# Designing a Helical Minibinder for Alkyl Hydroperoxide Reductase C

A protein surface built largely from loops poses a mixed chemical problem. Its exposed backbone groups and hydroxyls give up water when covered and benefit from new hydrogen-bond partners, while the nonpolar side chains among them call for a close fit. The site considered here, on the bacterial peroxide-reducing enzyme alkyl hydroperoxide reductase C, was such a surface, with loops bordered by stretches of helix.

Target sequence: MLKVGQKFQYPKVKVYWQGEIKELNLEDYKGKWLVLVSHPAAFTSVCQEELTELSKLYQEFTKLGAEIMSLSTDSVYTLKSWKESTNELKNIQFPMISDSTHNLTCLLGTYDENTGLTRRGTVIINPEGIVTYISVNDYLVGRNTNEILRTLQACKFVYENPGKACPPNWNPQLINT

Starting minibinder, 76 residues: GRRRYDPNMTPVELDLFRLEAQLRLPAQFMRAFGRTPEERARDRAFMRAAAEQFYRDHGPGARRDAERLLRRYARQ

All structures and outcomes below came from computation, and none was checked by experiment.

In the starting model, the binder's first helix lay against the target's loops, reaching T115 to L117, A41 to T44, Y139 and L140. Its second helix covered the target's F43 and extended to S75, T78 and S81. Each candidate carried one or more swaps in the binder and was compared with the parent sequence, meaning the best design at that point.

## The two helices and their contact faces

The first candidate combined R18L and Q53P, and its predicted affinity fell sharply. In the parent, R18 on the first helix had donated hydrogen bonds to the target's backbone at T73, S100 and G116, while Q53 on the second helix had bonded to the target's S81. The candidate could not be placed reliably on the target. Leucine has no side-chain donor, and proline tends to disrupt a helix, so either swap could have been responsible. Neither was kept.

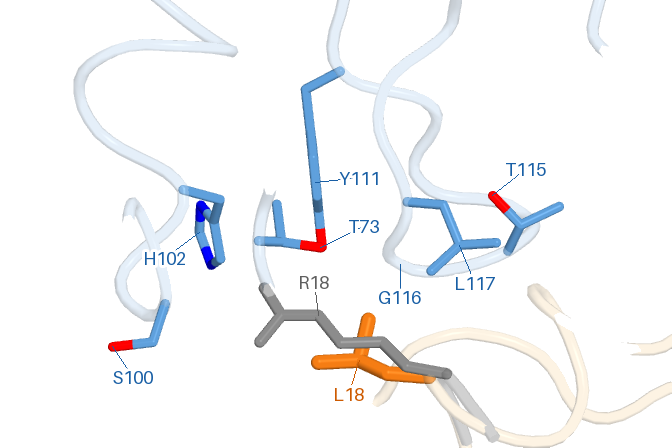
R18L near target T73, S100, G116 and L117, with the variant overlaid on the earlier pose; in the close-ups, the old side chain is gray, the new one orange and the target's residues blue. Only one of the repeated predictions is pictured each time, with dashes for its possible hydrogen bonds; the text follows the consensus of the predictions, so the two can differ.

The outcome of Q28L, F29E and Q53A together was an improvement in predicted binding. On the first helix, F29 had rested against the target's L140. The glutamate that replaced it hydrogen-bonded to both the side chain and the backbone of target S45 and touched V46. Binder L28 brushed L140, where Q28 had made no lasting contact, and binder A53 stayed against target T78 but gave up the bond to S81. Elsewhere, binder L25 gained contact with target P40 and T44, and binder F33 with V46.

A carboxylate is well suited to accept hydrogen bonds from a serine hydroxyl and a backbone NH, which makes E29 an attractive explanation, although the three swaps were not separated. All three entered the parent sequence.

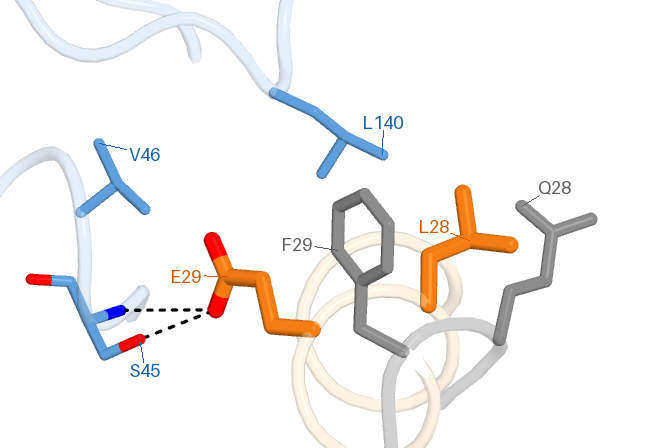
F29E and Q28L beside target S45, V46 and L140, with the earlier binder overlaid on the new pose.

## The first helix against the loops

With A21V, the binder was predicted to bind much less readily. The methyl group of A21 had sat against the target's T115 and L117, and with valine there, no dependable complex emerged. Valine adds two methyl groups close to the backbone, so the likely inference is that the helix lay too near this loop to make room for them. Alanine was retained.

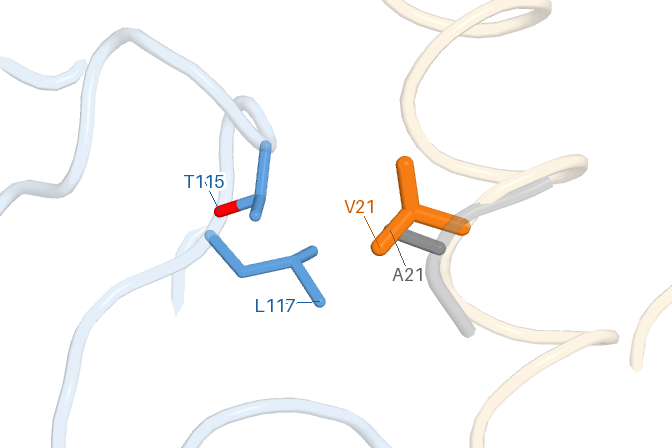
A21V next to target T115 and L117.

For the L25K variant, the computed strength of binding shrank greatly. Binder L25, one turn farther along the helix, had nestled among the target's P40, T44 and Y139. The lysine variant yielded no trustworthy binding geometry. These neighbors offer no acidic partner, and the cost of removing water from a charged amine probably outweighed anything its carbon chain could supply. The parent kept its leucine.

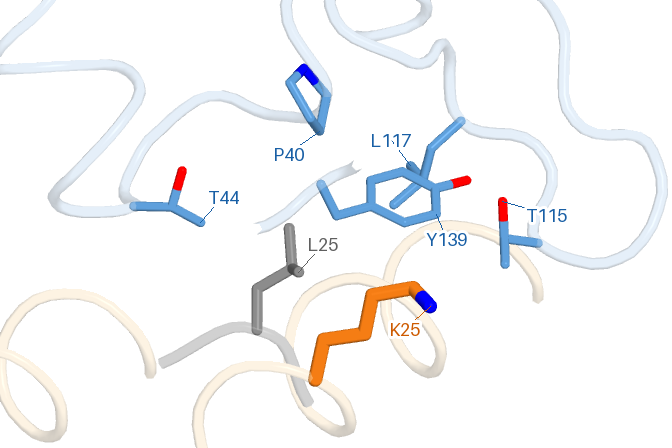
L25K among target P40, T44, L117 and Y139.

When R18Y was paired with E29I, expected affinity decreased steeply. Binder R18 had been bonded to the backbone of target S100 and G116, and binder E29 to target S45. Tyrosine cannot reproduce arginine's array of donors, and isoleucine has no side-chain acceptor. The position of the candidate on the target was left uncertain, and because both polar attachments changed at once, the loss could not be divided between them. Both swaps were dropped.

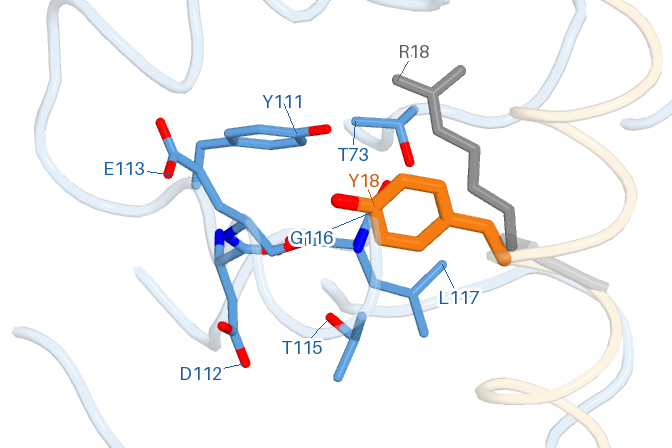
R18Y near target T73, T115, G116 and L117, with the variant superimposed on the earlier pose.

The binder bearing F17L and P26L was predicted to engage the target more tightly than the parent sequence did. F17 had spread over the target's N114, T115 and G116, whereas the smaller L17 touched only T115. Binder position 26 met target T44 both before and after. Nearby, binder E29 lost its bond to the S45 side chain but gained one to the V46 backbone and settled against T44 and S45. On the second helix, F46 lost contact with target S45, and A50 drew back from target F43.

Leucine at position 26 restores the backbone NH that proline lacks, and may have given a more regular helix that presented E29 better. That remains an inference, since F17L came with it. Both swaps were carried forward.

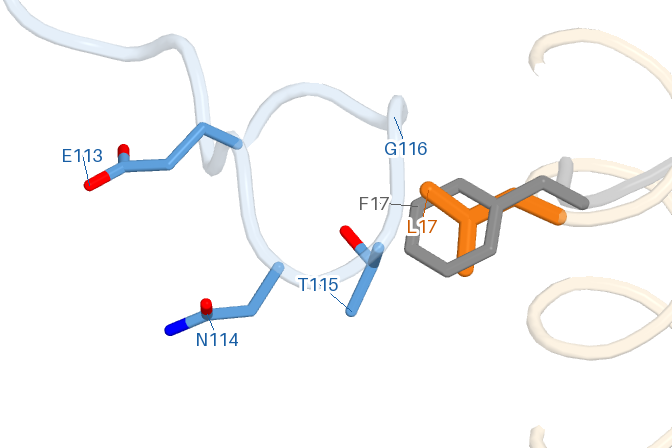
F17L alongside target N114, T115 and G116.

The next candidate carried R18L alone, and predicted affinity went far down. Binder R18 had lain along target T73, G116 and L117 while bonding to the backbone of S100 and G116. Leucine kept only a contact with G116, and neighboring binder L17 lost its hold on target T115. This candidate isolated position 18, showing that the swap was sufficient for a large modelled loss. Arginine's reach and its donors for backbone carbonyls were probably both important, and it stayed in the parent.

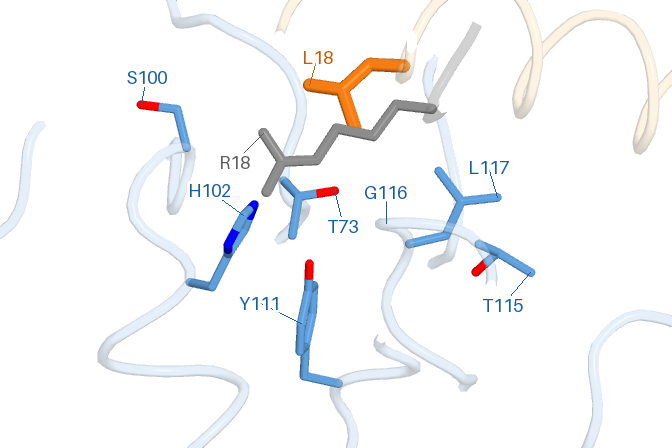
R18L beside target T73, S100, G116 and L117.

The result of L25S with E29D was a severe loss in computed binding. Binder L25 had covered target P40 and T44, while binder E29 had reached the backbone of target S45 and V46. No convincing arrangement of the complex was found. Serine would leave much of the leucine's space empty, and aspartate, though it keeps the charge, is one methylene shorter than glutamate. Either shortfall could have mattered, and the pair was discarded.

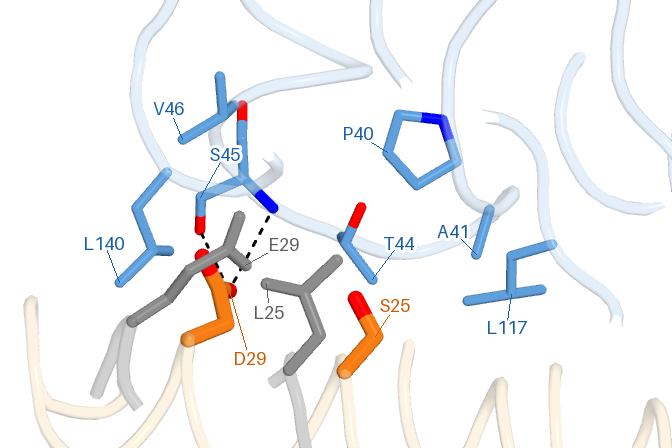
L25S and E29D near target P40, T44, S45 and V46.

## The second helix and the surrounding surface

Given F46R, the binder was modelled as binding more readily. On the second helix, F46 had touched the target's F43 and T44. Arginine preserved the contact with F43, met S45 in place of T44 and added a hydrogen bond to target Q48. Binder E29 also recovered its bond to the side chain of target S45.

This position lay where an aromatic ring adjoined polar groups. Arginine plausibly served both, laying its long side chain against the ring while offering donors to the glutamine. The swap joined the parent sequence.

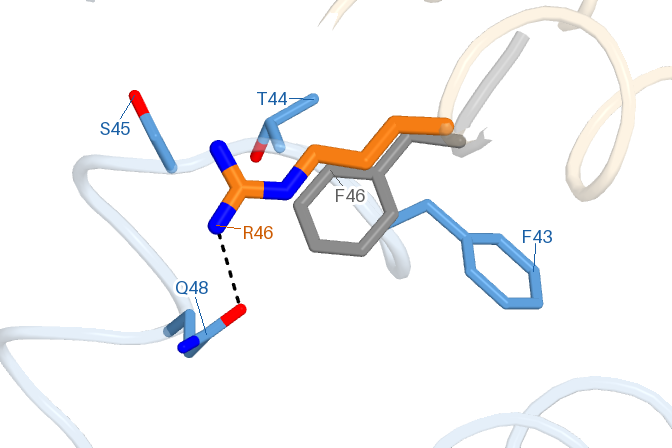
F46R with target F43, T44, S45 and Q48.

For the candidate combining R18Y, L26H and A50Y, predicted binding weakened drastically. In the parent, R18 had held the target's backbone at S100 and G116, L26 had rested on target T44, and A50 had only grazed target F43. The model gave no reliable placement for the variant. The loss of arginine fitted the earlier results at position 18, but the more polar histidine and the much larger residue at position 50 could also have contributed. None of the swaps was adopted.

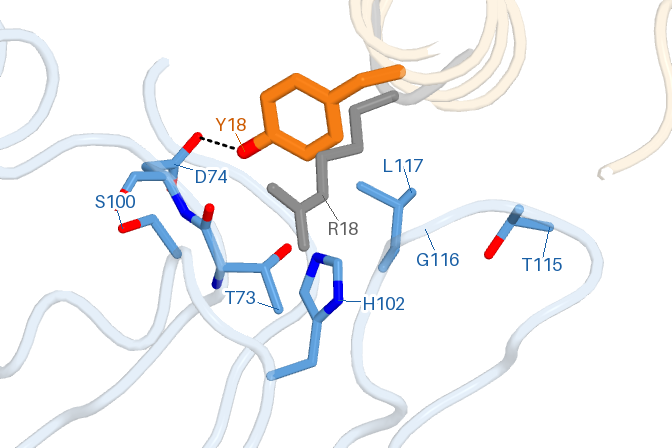
R18Y near target T73, S100, G116 and L117.

With V12S, affinity was expected to stay about where it was. Neither valine nor serine at this position in the first helix made a persistent contact with the target. A distant hydrogen bond between binder D57 and target T78 disappeared, for no reason evident from the contacts and at little apparent cost. The parent sequence was left unchanged.

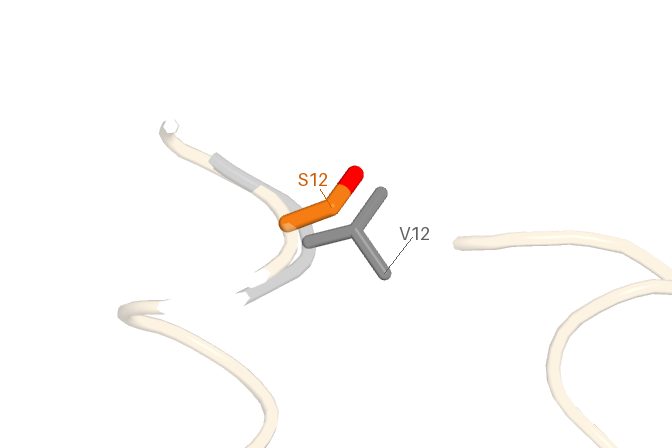
V12S, with no target residue close enough to be drawn.

The binder bearing R42Q was predicted to hold the target about as tightly as its parent did. Position 42, on the second helix, had no sustained contact with the target as either arginine or glutamine, although binder R46 lost its touch on target S45. The positive charge at position 42 therefore seemed to contribute little to binding. The swap was not taken up.

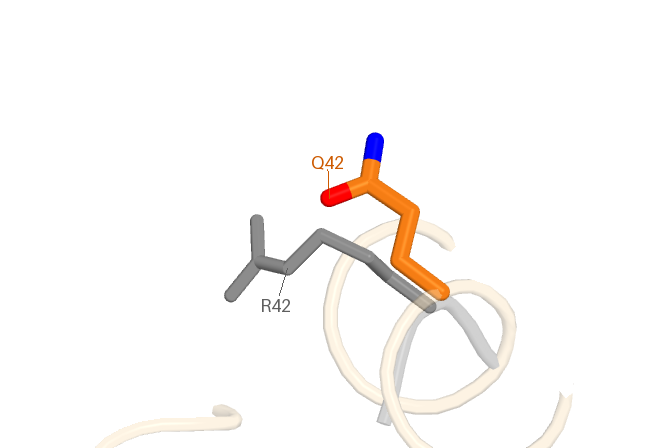
R42Q, with no target residue near enough to appear.

The D43Y candidate showed a rise in predicted affinity. Binder D43, on the second helix, had made no regular contact with the target. Tyrosine reached target S45, lying against it and forming a hydrogen bond, and binder R46 gained a bond to the backbone of target F43. The longer side chain apparently bridged a gap that aspartate could not, bringing both a ring and a polar group to the serine. This candidate became the parent.

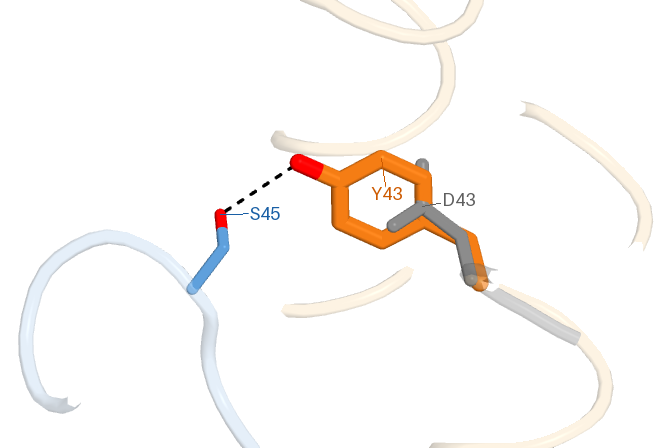
D43Y beside target S45.

The outcome of D57L was essentially no change in modelled binding. Farther along the second helix, D57 had hydrogen-bonded to the target's S75 and T78, whereas leucine simply leaned against S75. Hydrogen bonds that water can readily replace often add little net stability, which may explain why a nonpolar contact served about as well. Aspartate remained in place.

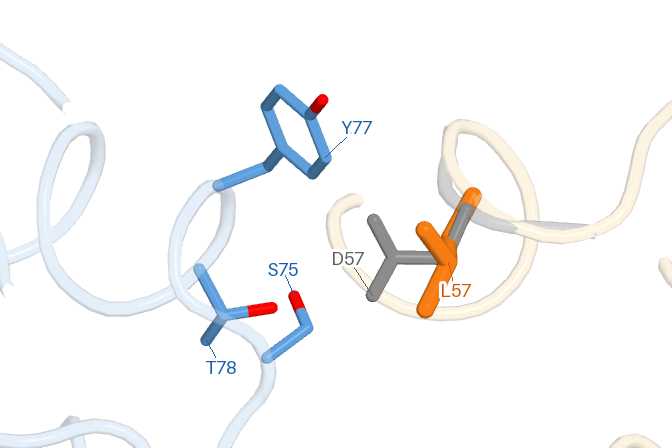
D57L near target S75, Y77 and T78.

Carrying both Y43W and D57L, the binder was predicted to bind much as before. Binder W43 reproduced the tyrosine's contact and hydrogen bond with target S45, and L57 again traded the bonds to target S75 and T78 for contact with S75. Since D57L had been neutral alone, tryptophan appeared to be a fair substitute for tyrosine, perhaps because it also joins a ring to a hydrogen-bond donor. Neither swap was carried forward.

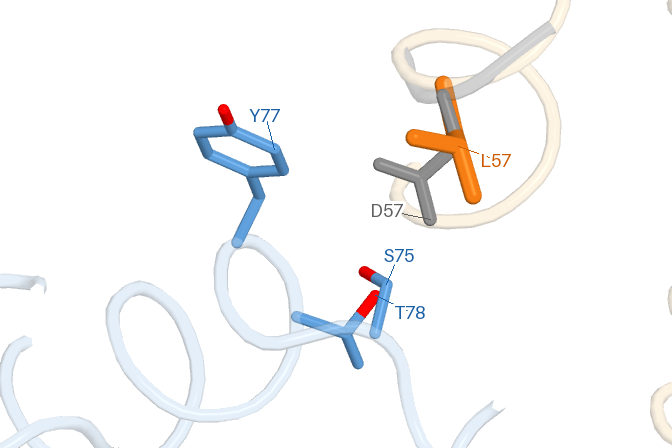
D57L, from the candidate that also carried Y43W, near target S75, Y77 and T78.

For the A50F variant, the computed strength of binding declined. Binder A50 had made only a glancing contact with target F43, while phenylalanine pressed against both A42 and F43. Binder L17 also gained contact with target N114, and binder R46 a bond to S45. However, binder Q22 lost its contact with target A41 and its bond to the A42 backbone, and binder E29 lost its bond to the S45 side chain. The ring probably won its new contacts by shifting the first helix out of existing ones, and alanine was kept.

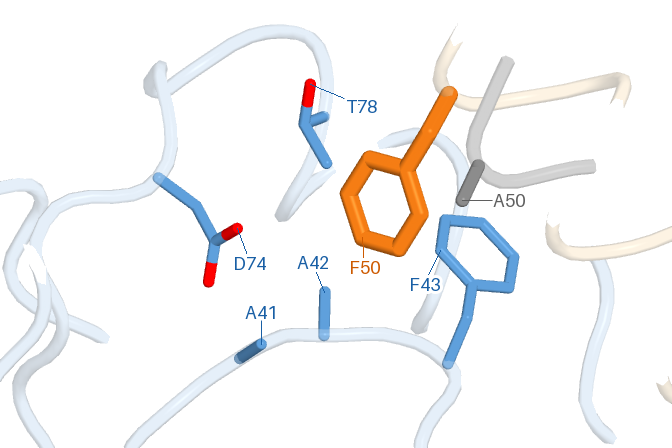
A50F among target A41, A42, F43 and T78.

## The assembled interface

The best design overall was the one that emerged from the D43Y candidate. It differed from the start by F17L, P26L, Q28L, F29E, D43Y, F46R and Q53A. Its predicted binding was far better than that of the starting design, and its interface was modelled with confidence.

Final sequence: GRRRYDPNMTPVELDLLRLEAQLRLLALEMRAFGRTPEERARYRARMRAAAEAFYRDHGPGARRDAERLLRRYARQ

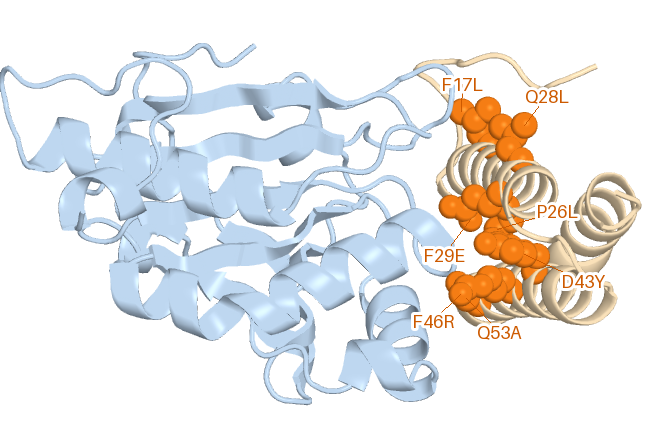
The whole final complex, with the target in pale blue, the binder in pale orange and the side chains that differ from the start as orange spheres.

On the binder's first helix, the predictions favored arginine at position 18 to bond with the target's backbone at S100 and G116, a small alanine at 21 against T115 and L117, and a nonpolar leucine at 25 against P40, T44 and L140. They also favored glutamate at 29 facing target S45 and V46, and leucines at 17, 26 and 28, although these were only changed in combination.

On the second helix, the predictions favored arginine at 46, spanning target F43 and Q48, and an aromatic hydrogen-bond donor at 43, either tyrosine or tryptophan, for target S45. Binder positions 12, 42 and 57 tolerated the swaps tried. The changes to avoid, as modelled, were replacing R18, adding bulk at 21 or 50, and putting a charge or a small polar group in place of L25. Overall, the models preferred a binder that supplied hydrogen-bond partners to the target's loop backbone and kept small side chains where its helices came closest to the surface.